# A nanobody against a Sel1 repeat protein

The surface this nanobody covers on its target, a Sel1 repeat protein from the Sinorhizobium/Ensifer group, is largely helical. One stretch presents leucine, glutamate and threonine, and another presents alanine, histidine, tryptophan and glutamine. All structures and binding outcomes here are computed predictions, and none has been measured.

Target sequence: MIRNTIGKLKTILTPRPSATNISPRLLELATSGNVDAQAKLAEIYFNDGGEEHYAASLHWNRQAARQGHPAAQARLVTIYQRGLGVERDPQEASRWLRSIGQPRPRHEPGHAVSGKIAKQEA

Starting nanobody: EVQLVESGGGVVQPGGSLRLSCAASGFTFSDYTMAWYRQAAGIERELIASIFTDGFPLYVDSVKGRFTISRDNSENTMYLQMNSLRAEDTGLYYCARPGPNQYGKTYWGQGTLVTVSS

The two are predicted to dock like this:
């Protein structure tokens, strides 16, 4: 029996996310800095795969991971270790892996290392 | 103060093209995500495209393949190239600087009118 058929047919709850079928509301939330929306977009692009979609996944994972999203941080480790849509960078992967292992405030001004890392590492 | 000034709107036939510009001032343009929204009569303002500080573009499905967002950080200007325009693209087009997180304020321009009619 197809229980909850309406739930399976709702476009807002689509179980098969795709880069070609991203809702405008999700895009607006991610553009405005919503970390869960950014992580969701990152997941969609990662699961679709391929060079172009991995590059998009990298972008969104970086946005969410800078805000401390654990799944996005984990995907960045994979992305940099394997070179998915970006040149392999084991050092960058290691930096993100250490972030996952440490719960720390990502927005506190007194943590100069976390607040200035992106510029110093360039 | 943050100022966003749109230009390039006008009247065009279906299938035509327009290029919108958004001149920005009052902030370090290259540090911010920028976006285009549109509002048709009787409808909520909706996001149509955004462009991140590194130039990464994002489009809603209804404009993908027809519209191209771009930015020139040296001129503090964002663009929207609109091709293959349709009647449903008619509306007021706003330049926006979205908040940097879910609590941040969005800044808006005054809008530029695009009319697609035969």

Numbering runs sequentially along each chain, without an antibody scheme. Each candidate makes one binder substitution in the reference, the best design so far, and is compared with it.

## CDR2 beside the histidine and tryptophan

Q: What does D54L do in CDR2?

A: It is predicted to bind far worse. Binder Asp54 only grazes target His59, yet with leucine the nanobody cannot be placed reliably. The position may need a polar side chain even where direct contact is light.

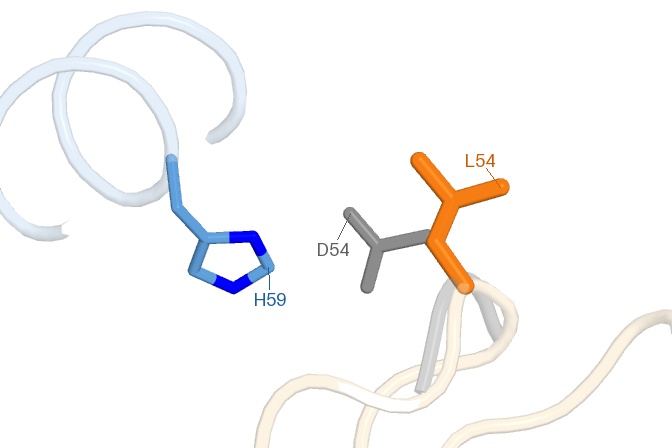
D54L overlaid on the reference pose near target His59, with the old side chain gray, the new one orange and the target blue. Here and below, any dashes link polar atoms that lie close in one sampled model; the text follows the consensus of the predictions, so the two can differ.

Q: How does F52K fare in the same loop?

A: It comes out far behind in the prediction. Binder Phe52 rests against target His59, Trp60 and Gln63, whereas the lysine candidate has no dependable pose. A flexible, charged chain is probably a poor substitute for a flat ring on this partly aromatic surface.

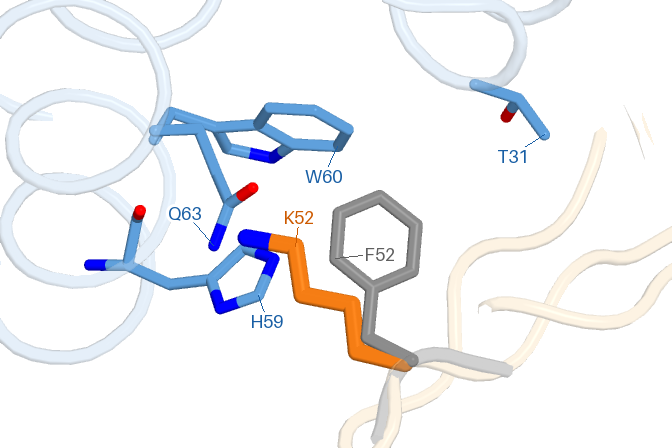
F52K overlaid on the reference pose, with target Thr31, His59, Trp60 and Gln63.

## CDR3 at the end of a helix

Q: What follows from P98Y in CDR3?

A: Predicted binding is about the same, and the reference stands. Binder Pro98 contacts target Thr31, and tyrosine also reaches target Ser32. The pose shifts, bringing binder Phe52 to target Thr31 and binder Gln102 to target Gly33, without a net benefit.

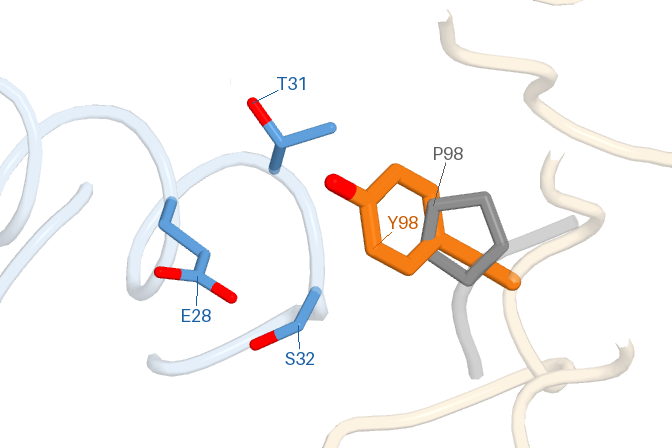
P98Y with target Glu28, Thr31 and Ser32.

Q: And P100K, further along the loop?

A: This candidate comes out ahead in the prediction and becomes the reference. Binder Pro100 brushes target Ser32; in a shifted pose, Lys100 just reaches target Gly33. Such faint contacts do not explain the gain, though removing proline's backbone constraint may let the loop settle differently.

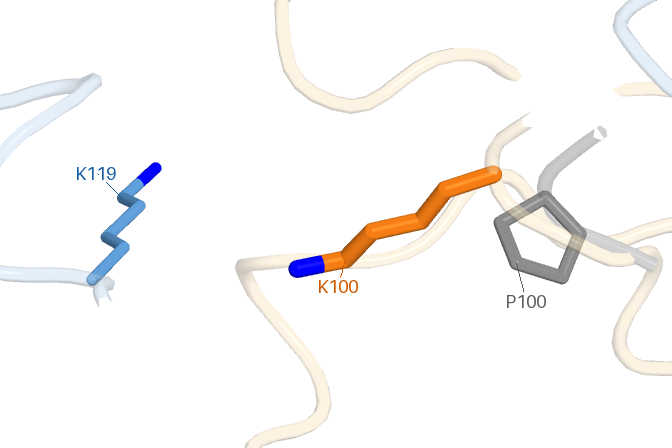
P100K with target Lys119.

## CDR2 across both helical stretches

Q: What is the effect of F56S?

A: It is expected to hurt greatly. Binder Phe56 lies against target His59 and Trp60, and with serine no convincing complex emerges. A small hydroxyl side chain presumably cannot replace the ring's broad nonpolar contact.

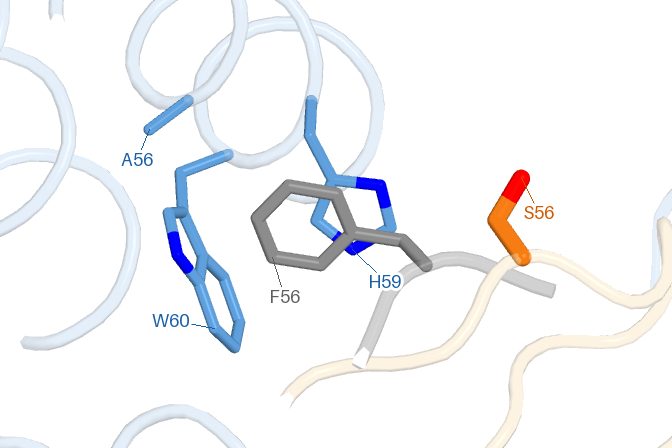
F56S with target Ala56, His59 and Trp60.

Q: How does S50E compare, at the start of CDR2?

A: The prediction puts it far behind. Binder Ser50 sits against target Thr31 and hydrogen-bonds to it, while glutamate leaves the pose uncertain. The space may be too tight for a longer, charged group.

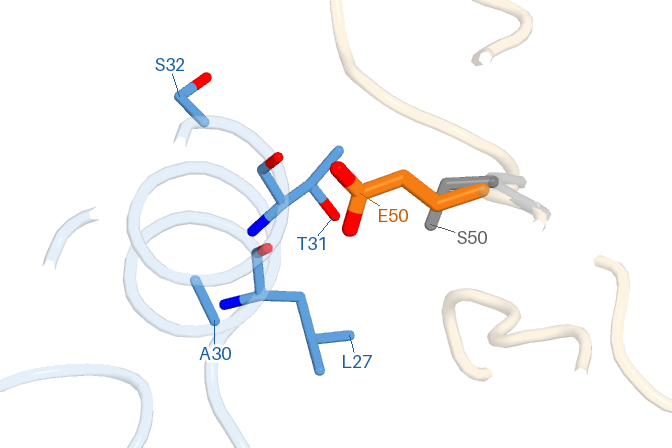
S50E overlaid on the reference pose, with target Leu27, Ala30, Thr31 and Ser32.

Q: What happens with the aliphatic substitution F52L?

A: It is predicted to bind much worse. Binder Leu52 keeps the contacts with target His59 and Trp60 but misses Gln63. As the pose moves, binder Phe56 leaves target Trp60, and a new hydrogen bond from binder Asp54 to target His59 does not compensate. Hydrophobicity alone seems insufficient here.

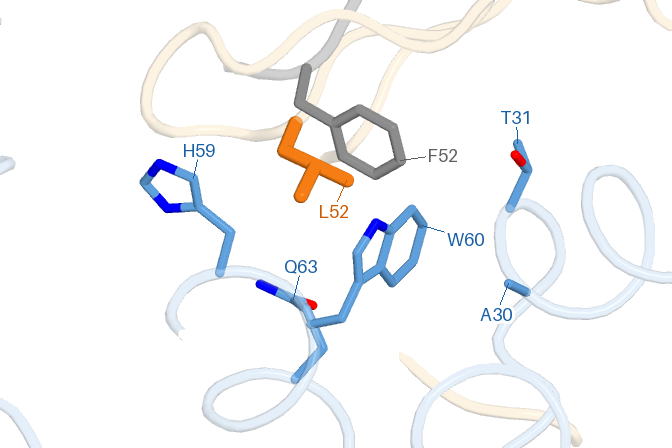
F52L with target Thr31, His59, Trp60 and Gln63.

Q: What about a smaller, polar residue, as in F52T?

A: This also falls far behind in the prediction. Of phenylalanine's partners, binder Thr52 retains only target His59. In the altered pose, binder Asn101 and Gln102 reach target Gln67, but binder Phe56 loses target His59 and Trp60. The ring at position 52 may therefore help seat its neighbour.

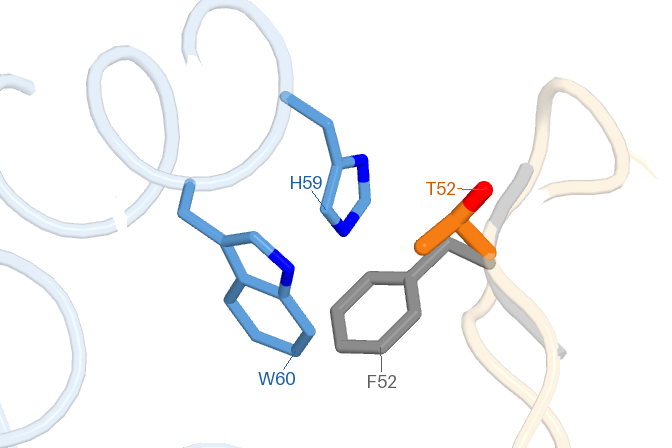
F52T with target His59 and Trp60, the old binder overlaid on the new pose.

## The prolines of CDR3 and CDR2

Q: Where does P98L leave the design?

A: It is expected to bind far worse. Like proline, binder Leu98 touches target Thr31, and binder Leu47 now does too. However, binder Ser50 loses its packing and hydrogen bond there, and binder Tyr37 loses its hydrogen bond to target Glu28. The harm may come from disturbing these neighbours.

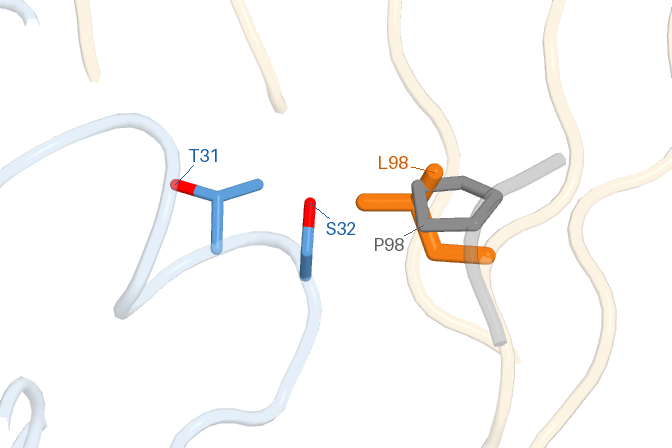
P98L with target Thr31 and Ser32.

Q: What does P57L do in CDR2?

A: It is predicted to bind better and joins P100K in the reference. Neither proline nor leucine here holds a steady target contact, so the effect is probably indirect, through loop shape. Binder Asp54 gains a hydrogen bond to target His59, while binder Asn101 and Gln102 meet target Gln67 and Val35, respectively. The gain comes despite binder Tyr37 losing its hydrogen bond to target Glu28 and binder Ser50 its packing against target Thr31.

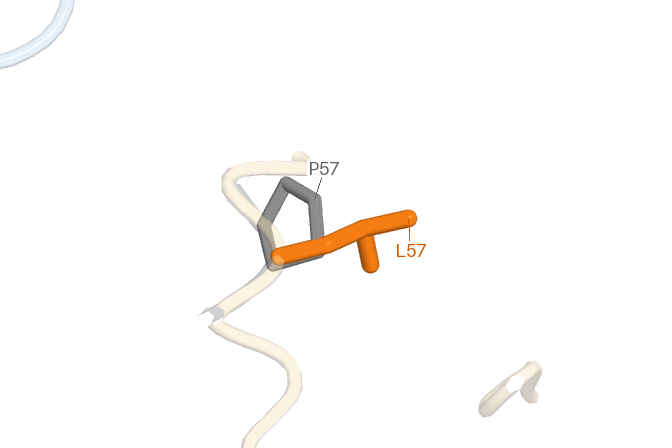
P57L, with no target residue near enough to draw.

## CDR3 at the target's connecting loop

Q: How does Q102V fare?

A: It comes out level in the prediction and is not kept. Binder Gln102 touches target Val35 and makes backbone-mediated hydrogen bonds with target Gly33 and Gln67; valine instead meets target Asn34. With the shifted pose, binder Asn101 leaves target Gln67, but binder Tyr37 regains its bond to target Glu28 and binder Phe52 reaches target Thr31. These changes may offset one another.

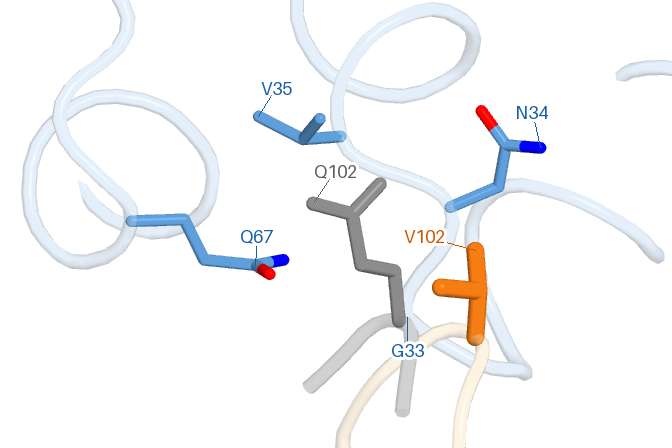
Q102V with target Gly33, Asn34, Val35 and Gln67.

## The CDR2 turn and its following strand

Q: What comes of introducing an amide with F56Q?

A: It is expected to hurt severely. Binder Phe56 now covers target Ala56, His59 and Trp60, and glutamine yields no trustworthy pose. Although longer than serine, it too lacks the nonpolar face this patch appears to need.

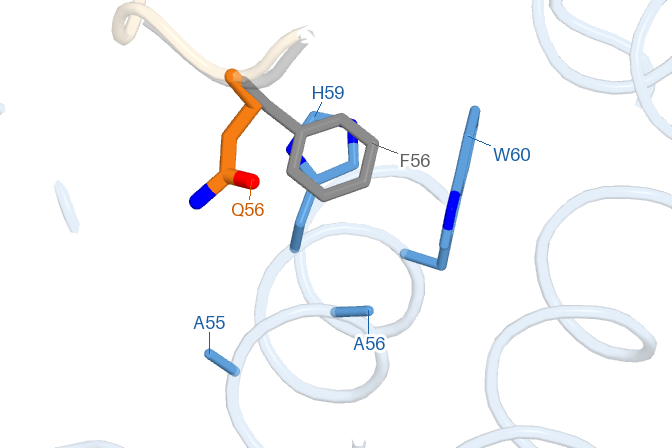
F56Q overlaid on the reference pose, with target Ala55, Ala56, His59 and Trp60.

Q: What does lengthening the acid with D54E do?

A: The candidate is predicted to bind worse. Binder Asp54 hydrogen-bonds to target His59, whereas Glu54 makes no lasting contact. The charge is unchanged, which suggests that reach and geometry matter.

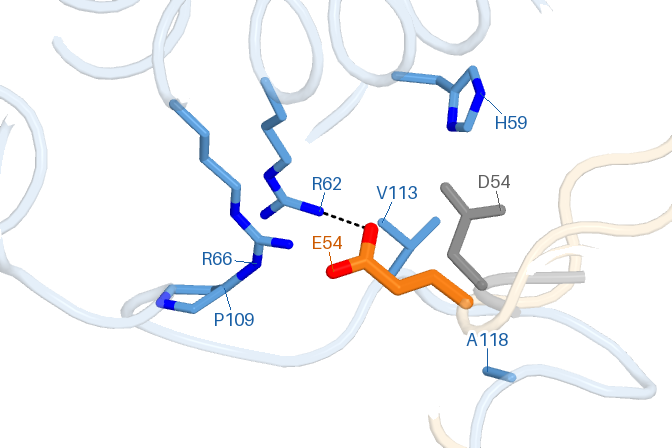
D54E with target residues including His59, Arg62 and Arg66.

Q: How does Y59D compare?

A: Predicted binding hardly changes, so the reference stays. Binder Tyr59 has no consistent partner, but aspartate touches target Pro15 and forms a backbone-mediated hydrogen bond with target Arg16. In the shifted pose, that arginine also engages binder Phe56 and Leu57 and forms a salt bridge with binder Asp61. Added contacts need not improve a design.

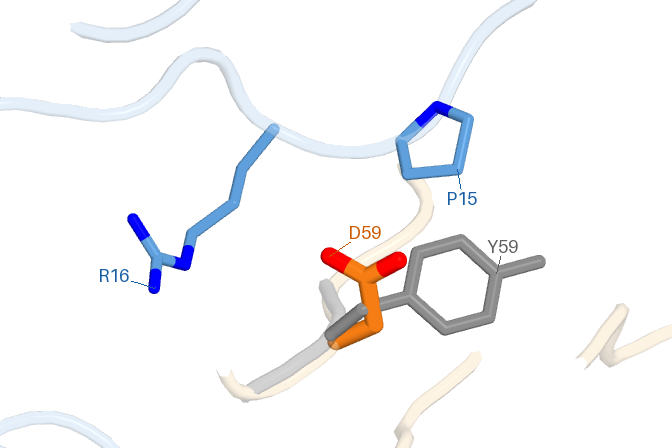
Y59D with target Pro15 and Arg16, the old binder overlaid on the new pose.

## Around the target's threonine and aromatic patch

Q: What is the result of P98I?

A: It comes out behind in the prediction. Binder Ile98 keeps proline's contact with target Thr31 and adds Ser32, while binder Phe52 also reaches target Thr31. Tyrosine makes similar contacts without a penalty in the starting design, so these do not explain the loss.

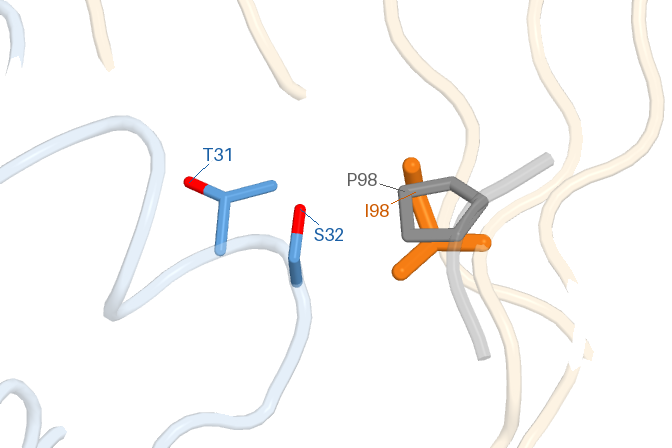
P98I with target Thr31 and Ser32.

Q: How does F56S behave now that the reference carries P57L?

A: Again it is predicted to bind far worse. Without binder Phe56 against target Ala56, His59 and Trp60, no reliable pose is found. The neighbouring leucine apparently does not relieve the need for the ring.

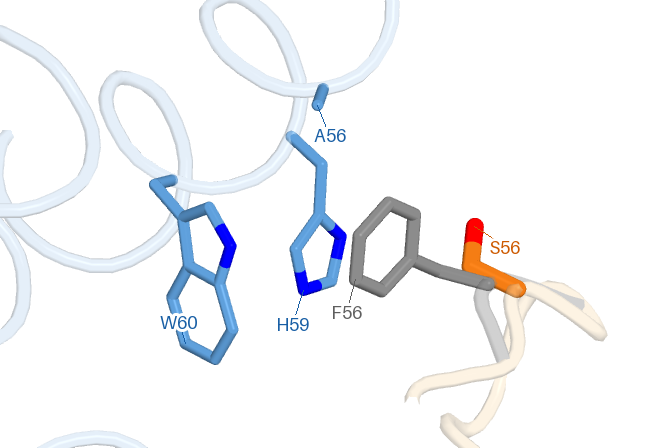
F56S overlaid on the reference pose, with target Ala56, His59 and Trp60.

Q: What happens when F52Y adds a hydroxyl to the ring?

A: The prediction places it far behind. Binder Tyr52 meets target His59, Trp60 and Gln63 just as phenylalanine does, leaving the drop unexplained by contacts. Crowding or burial of the hydroxyl is a possible cost.

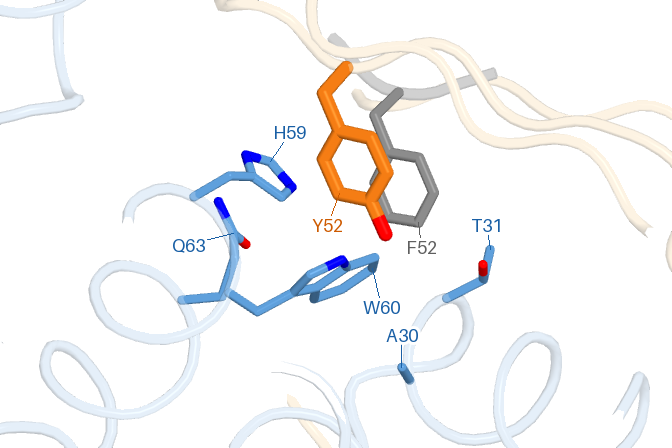
F52Y with target Ala30, Thr31, His59, Trp60 and Gln63.

Q: And when S50T adds a methyl group?

A: It is expected to hurt. Binder Thr50 preserves serine's hydrogen bond to target Thr31 and adds packing there, but the pose shifts. Together with S50E, this suggests little room for extra bulk.

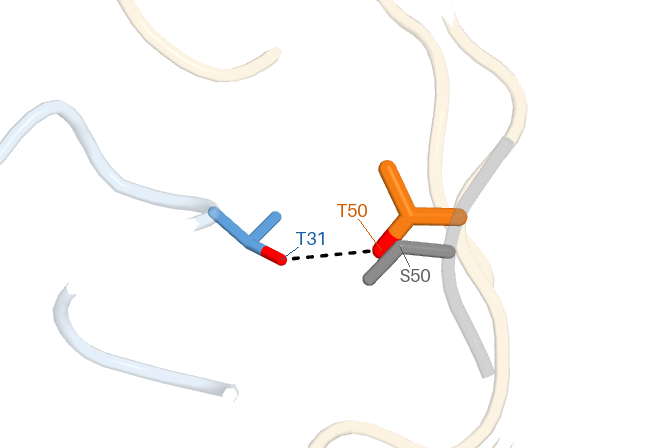
S50T with target Thr31.

## The whole interface

The best design carries P57L/P100K and is predicted to bind far better than the start, with a confidently modelled interface.

Final nanobody: EVQLVESGGGVVQPGGSLRLSCAASGFTFSDYTMAWYRQAAGIERELIASIFTDGFLLYVDSVKGRFTISRDNSENTMYLQMNSLRAEDTGLYYCARPGKNQYGKTYWGQGTLVTVSS

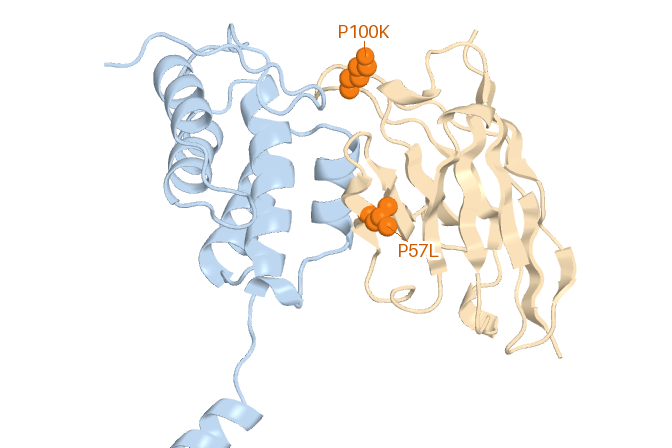
The final complex, with the target pale blue, the binder pale orange and the P57L/P100K side chains as orange spheres.

The predictions favor phenylalanine at binder positions 52 and 56, over target His59 and Trp60. They also favor short polar side chains: binder Ser50 for target Thr31 and binder Asp54 for target His59. Binder Tyr37, Leu47 and Leu58 together cover target Leu27 and Glu28, though no substitution tests them.

Leucine at binder position 57 and lysine at 100 are preferred to proline, probably through loop shape. That preference does not extend to binder Pro98, where tyrosine is neutral and leucine and isoleucine are expected to hurt. Binder positions 59 and 102 tolerate the substitutions tried. Above all, the predictions favor avoiding replacement of either phenylalanine, even by tyrosine at 52, and avoiding bulkier side chains at 50 and 54.